The target is the bacterial CRISPR system Cms protein Csm2: MNNINVQEKVEKYQNDKRYAVTTTQLRLLLSNAIIIKNKIQVETRKGDEISVKLANEIKYLLVKHIYQCGREPKVKNFDKEFHISEKIKEIGNSAKKFNDFYRYLEEIVAYMKYYESDK

The starting design is a minibinder of 67 residues: HSEEEKEEIEKELEEMIAIALKILEILLEMLENNEDDEEARDEIFDAMDYILEIQDELYEALAEVEQ

Modelled complex:
Amino acid sequence: MNNINVQEKVEKYQNDKRYAVTTTQLRLLLSNAIIIKNKIQVETRKGDEISVKLANEIKYLLVKHIYQCGREPKVKNFDKEFHISEKIKEIGNSAKKFNDFYRYLEEIVAYMKYYESDK
Amino acid sequence: HSEEEKEEIEKELEEMIAIALKILEILLEMLENNEDDEEARDEIFDAMDYILEIQDELYEALAEVEQ
Repeated sequence: MNNINVQEKVEKYQNDKRYAVTTTQLRLLLSNAIIIKNKIQVETRKGDEISVKLANEIKYLLVKHIYQCGREPKVKNFDKEFHISEKIKEIGNSAKKFNDFYRYLEEIVAYMKYYESDK
Repeated sequence: HSEEEKEEIEKELEEMIAIALKILEILLEMLENNEDDEEARDEIFDAMDYILEIQDELYEALAEVEQ
């Protein structure tokens, strides 16, 4: 039921076009997240613990996102609605938690593109 | 450049990246402690902007050395 819940949340969130973030405004978060996802996929490791270097990149992702929230009210509103900062903070050094976060983010963006006005 | 020089430069850049991240983590804590002070928050965000620019330059330099 989480997929249905995410779709309904995005639809409701997008109804207020004045305050809804666009996928363009999320481009930095998305591009940094996919880079980290790809690095986690190719990293040689035992179990779920990612390297310190990759864990630091996740912390950098959080910092950049919080910075953007402070400069862009629409991104801050998106963060509060979908709990993005909270979820990134919970990742720590877990590959599984990062992959869960990325899948959640990917699902949100997919529905946002579906509900956005097109040319 | 020798492989040893390249590895030394990479290590120094990675250390600088780690230090910049620690500074940014402190600035985030300062934001949490100053939710109601807009002037303090503006100054903290300006500092973060400067450090993030340096971080981007450090990652660009690291990528160049690794070529």

The site is a helical stretch of Csm2 where Tyr60, Val63, Ile66 and Tyr67 offer aromatic and aliphatic surface among the positive charges of Lys53, Lys59, Lys64 and Arg71. The binder meets it with two helices. All structures and binding outcomes here are computational estimates, and none has been measured. Each mutant is made from, and compared with, the best design so far, called the template.

With Leu24Tyr, binding is expected to decrease sharply relative to the starting template. Leu24, on the binder's first helix, rests against target Tyr60 and Val63. The mutant cannot be placed reliably on the target, but a plausible inference is that this space suits leucine better than a bulky phenol ring.

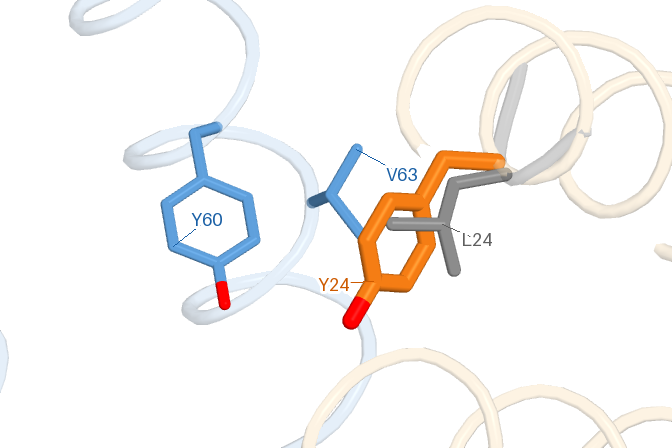
Leu24Tyr is laid onto the template's pose beside target Tyr60 and Val63, with the old side chain gray, the new one orange and target residues blue. Each close-up shows one of several predicted models, with close polar atoms joined by dashes; only those that persist from model to model count as bonds in the text.

The predicted effect of Leu21Phe + Leu52Ala is much weaker binding. Binder Leu21 lies against target Asn56, Lys59 and Tyr60, while Leu52, on the second helix, meets target Lys64 and Tyr67. No dependable pose emerges, and the cause could be crowding by phenylalanine, a gap left by alanine, or both.

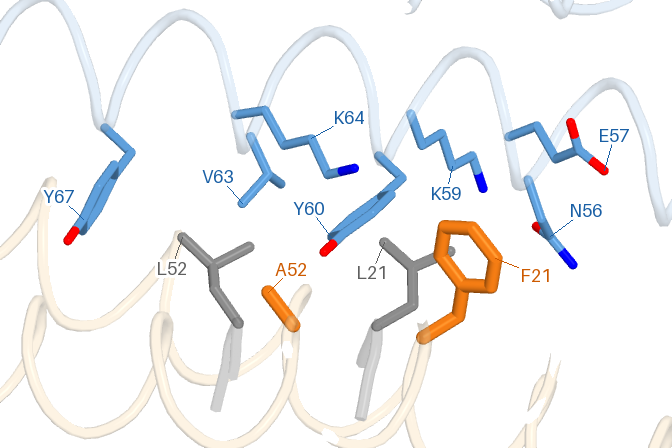
Leu21Phe + Leu52Ala is shown with target residues including Asn56, Lys59, Tyr60, Lys64 and Tyr67.

If we introduce Phe45Gln, the prediction is looser binding. On the second helix, Phe45 covers target Tyr67, Gly70 and Arg71. The mutant's contacts are uncertain, though a polar amide is probably a poor substitute for that nonpolar cover.

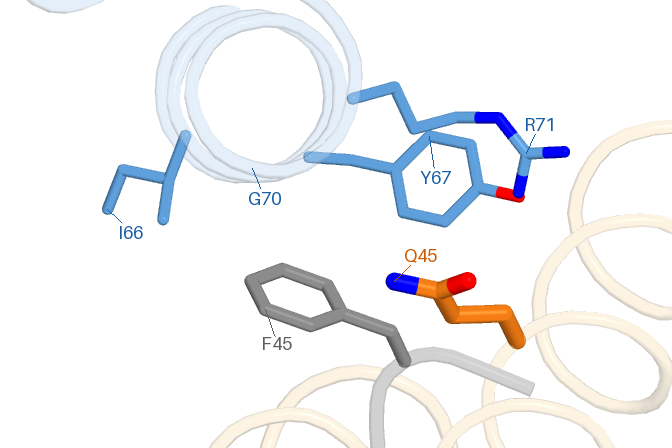
Phe45Gln is shown with target Ile66, Tyr67, Gly70 and Arg71.

For binding to the target, Leu24Glu + Asp56Pro is predicted to be detrimental. The first replacement puts a charge where leucine meets target Tyr60 and Val63. The second removes a salt bridge to target Lys64 and sets proline, which tends to disrupt helices, in the second helix. Either could be responsible, and the bound arrangement is unresolved.

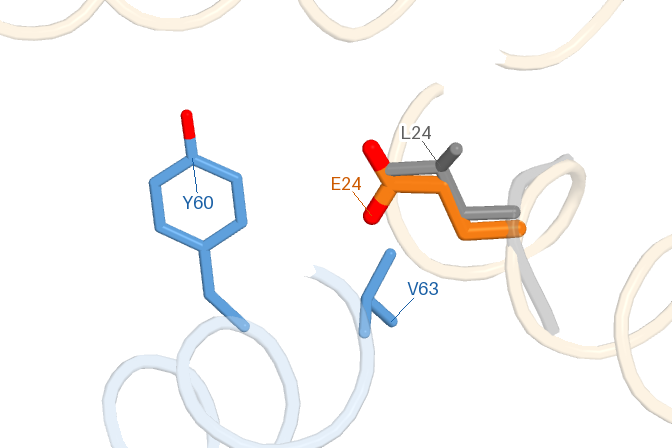
Leu24Glu is shown with target Tyr60 and Val63.

Once Leu52Met is made, binding is expected to increase greatly. Methionine keeps leucine's contacts with target Lys64 and Tyr67, reaches Val63, and adds a backbone hydrogen bond with target Tyr60. Its flexible, unbranched chain may settle among these residues more easily than leucine's forked tip. This mutant becomes the template.

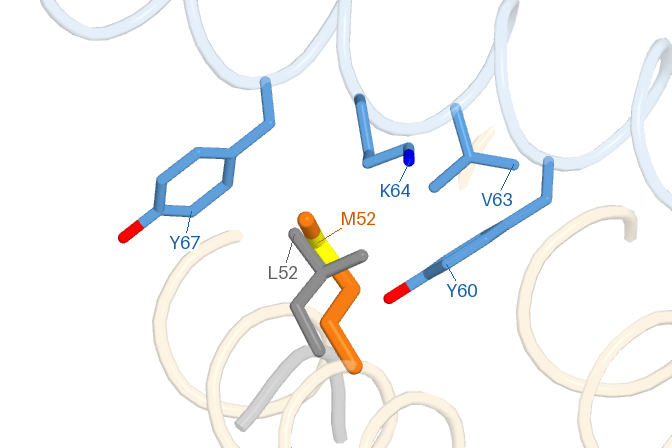
Leu52Met is shown with target Tyr60, Val63, Lys64 and Tyr67.

The expected effect of Leu28Ile + Tyr59Phe is stronger binding. Both positions keep their partners: target Val63 and Ile66 for residue 28 on the first helix, and target Glu57 and Tyr60 for residue 59 on the second. Elsewhere, binder Arg41 gains a hydrogen bond to the backbone of target Gly70, and binder Asp56 and Leu62 come against target Tyr60 and Lys53, respectively. Binder Glu14 loses its salt bridge to that lysine. Neither replacement can be credited alone, and both are carried forward.

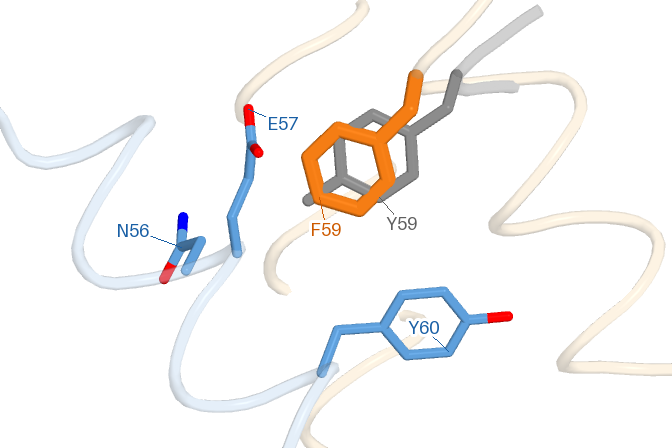
Tyr59Phe is shown with target Asn56, Glu57 and Tyr60.

If we introduce Arg41Lys, predicted binding holds steady. This second-helix position loses its hydrogen bond to target Gly70, and lysine finds no lasting partner, so the bond seems to contribute little. The template keeps arginine.

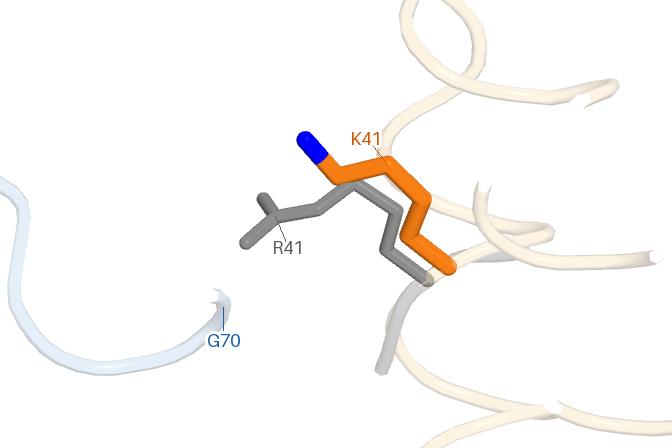
Arg41Lys is shown with target Gly70.

Glu25Phe is computed to be beneficial for binding. In the template, this first-helix glutamate only grazes target Lys59, whereas phenylalanine lies against the target's Lys59, Leu62 and Val63. Lysine has a hydrocarbon stem beneath its charge, and the ring presumably buries that stem along with the two aliphatic neighbours. Phe25 joins the template.

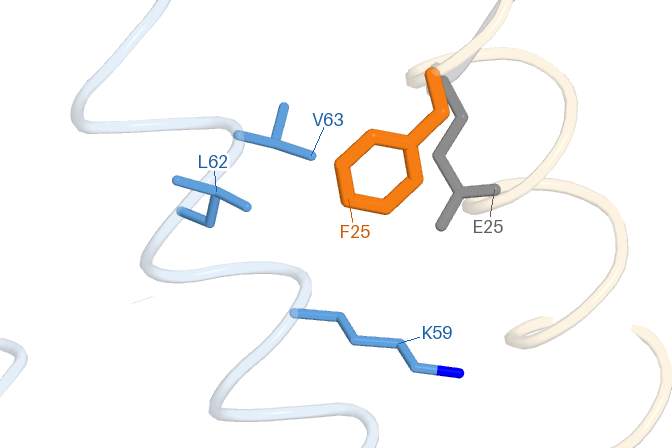
Glu25Phe is shown with target Lys59, Leu62 and Val63.

With Arg41Gln + Met52Leu, binding is expected to fall far below that of the template. Gln41 loses the hydrogen bond to target Gly70. Leu52 retains the backbone hydrogen bond with target Tyr60 and still touches Tyr60 and Tyr67, but no longer Lys64. Since Arg41Lys gives up the Gly70 bond without evident cost, and Leu52Met alone helps greatly, the loss of methionine is the likelier cause.

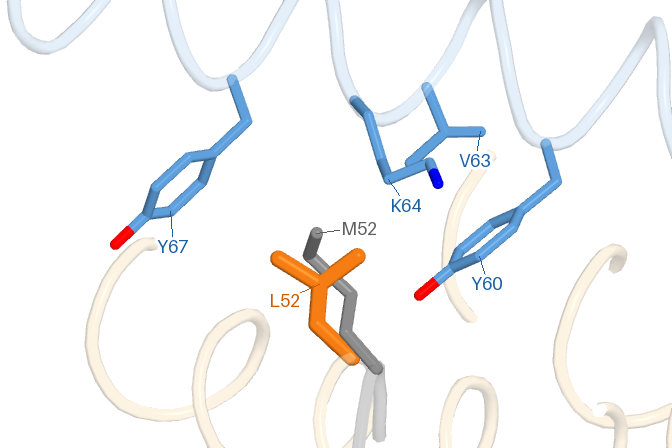
Met52Leu is shown with target Tyr60, Val63, Lys64 and Tyr67.

The predicted effect of Asp56Ile is that binding weakens. Binder Asp56 now forms a hydrogen bond with target Tyr60, which isoleucine merely brushes. The backbone hydrogen bond between binder Met52 and that tyrosine also disappears. This part of the site appears to prefer a polar partner.

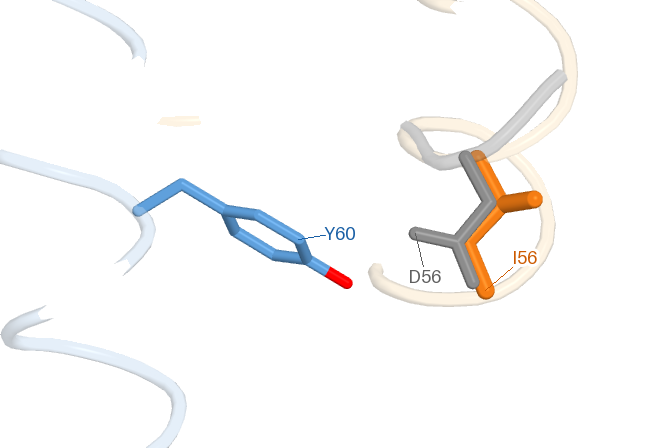
Asp56Ile is shown with target Tyr60.

If we introduce Gln55Arg, we can expect much the same binding. Both side chains lean on target Tyr60 from the second helix. Binder Met52 loses its backbone hydrogen bond with Tyr60 and binder Phe59 slips off the same residue, so neither contact seems indispensable. The template is unchanged.

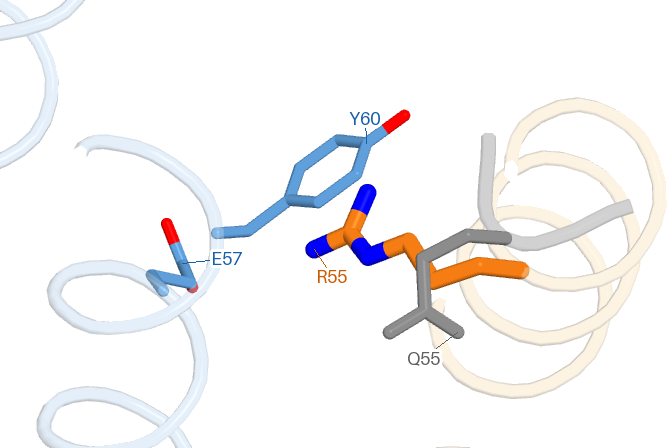
Gln55Arg is shown with target Glu57 and Tyr60.

For modelled binding, Leu24Ile + Glu66Asp is detrimental. Ile24 keeps target Val63 but loses Tyr60. Near the end of the second helix, the shorter Asp66 preserves the salt bridge to target Lys53 without glutamate's accompanying packing. A new contact between binder Met52 and target Val63 does not compensate, and the effects of the two replacements cannot be separated.

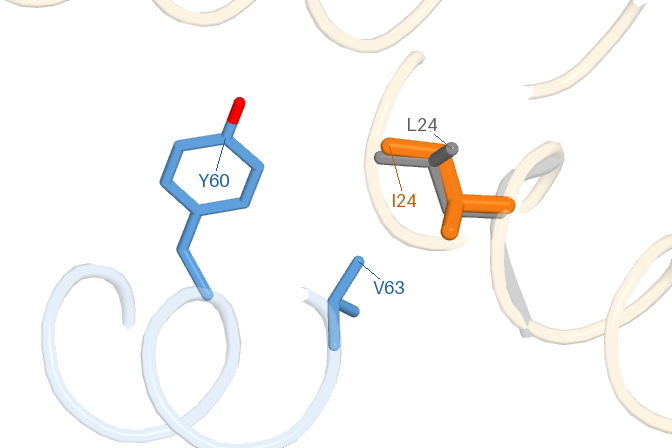
Leu24Ile is shown with target Tyr60 and Val63.

Once Leu62Ala is made, binding is expected to stay level with the template. The binder's Leu62, on the second helix, touches target Lys53, while alanine has no persistent contact. This interaction at the edge of the site appears dispensable, although the template retains leucine.

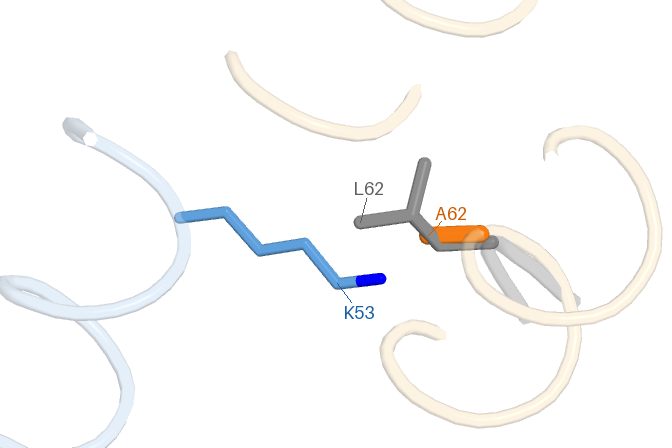
Leu62Ala is shown with target Lys53.

Ala61Gln is predicted to make binding neither stronger nor weaker. Neither residue engages the target steadily from this second-helix position, which probably explains the indifference. Alanine stays.

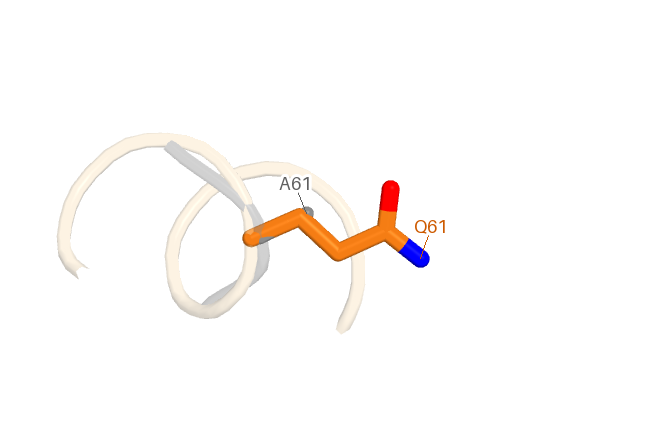
Ala61Gln is shown with no target residue near enough to be drawn.

If we introduce Phe45Leu, the prediction is steady binding. Leucine covers the same target residues as the ring: Tyr67, Gly70 and Arg71. Binder Asp46 gains a salt bridge to target Arg71, while binder Asp49 loses its hydrogen bond to target Tyr67. Set beside Phe45Gln, this suggests that nonpolar character matters here more than aromaticity. The replacement is not adopted.

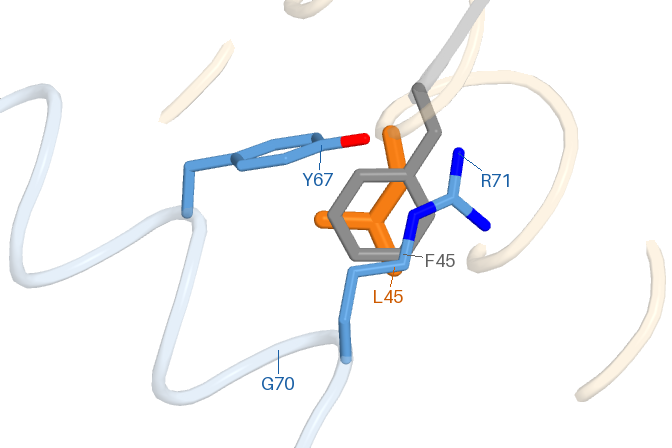
Phe45Leu is shown with target Tyr67, Gly70 and Arg71.

For binding to the target, Ile28Val + Phe45Leu is predicted to be neutral. The smaller Val28 keeps target Ile66 but lets go of Val63, and Leu45 again preserves the ring's contacts, with the same exchange of polar bonds nearby. As with Phe45Leu alone, binder Met52 reaches target Val63, perhaps keeping it covered. The template stands.

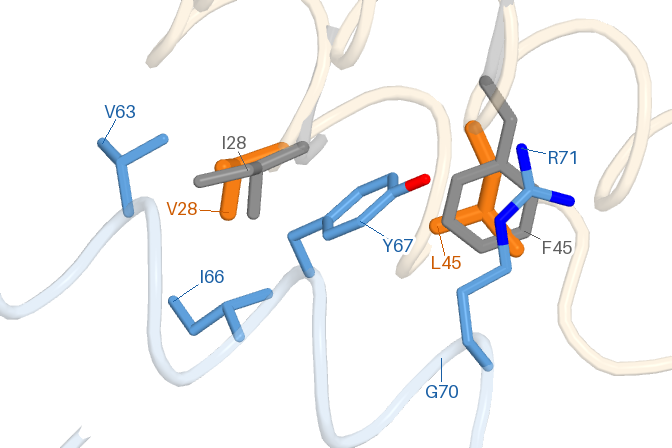
Ile28Val + Phe45Leu is shown with target Val63, Ile66, Tyr67, Gly70 and Arg71.

With Met52Tyr, binding is expected to decrease steeply. Methionine sits among target Tyr60, Lys64 and Tyr67, and the mutant yields no trustworthy pose. A broad, rigid ring may simply not fit there.

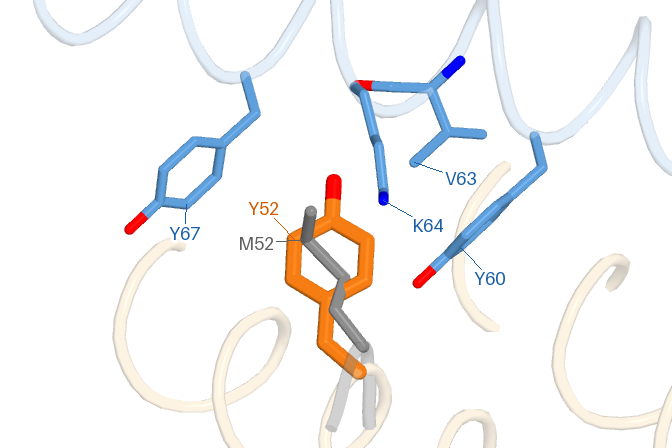
Met52Tyr is shown with target Tyr60, Val63, Lys64 and Tyr67.

The best design carries Glu25Phe + Leu28Ile + Leu52Met + Tyr59Phe and is predicted to bind far better than the starting design: HSEEEKEEIEKELEEMIAIALKILFILIEMLENNEDDEEARDEIFDAMDYIMEIQDELFEALAEVEQ

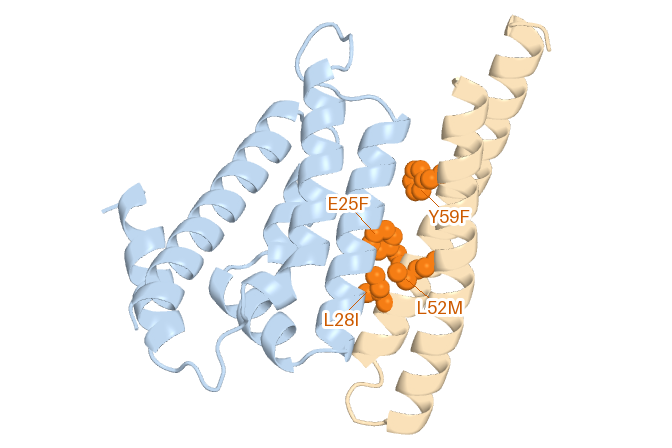
The final complex is shown with the target pale blue, the binder pale orange and the side chains that differ from the start as orange spheres.

The predictions favor a binder that covers the target from Lys59 to Arg71 with closely fitted nonpolar side chains. On the binder's first helix, this means leucines at 21 and 24, phenylalanine rather than glutamate at 25, and an aliphatic residue at 28. On the second, the clearest preference is for flexible methionine at 52, over both leucine and tyrosine, while position 45 accepts phenylalanine or leucine. Binder Asp56 supplies a polar partner for target Tyr60, with binder Phe59 alongside. Binder positions 41, 55, 61 and 62 tolerate the single replacements tried, even where a contact is lost. The predictions argue against tyrosine at 24 or 52, a polar amide at 45, and isoleucine in place of the hydrogen-bonding aspartate at 56.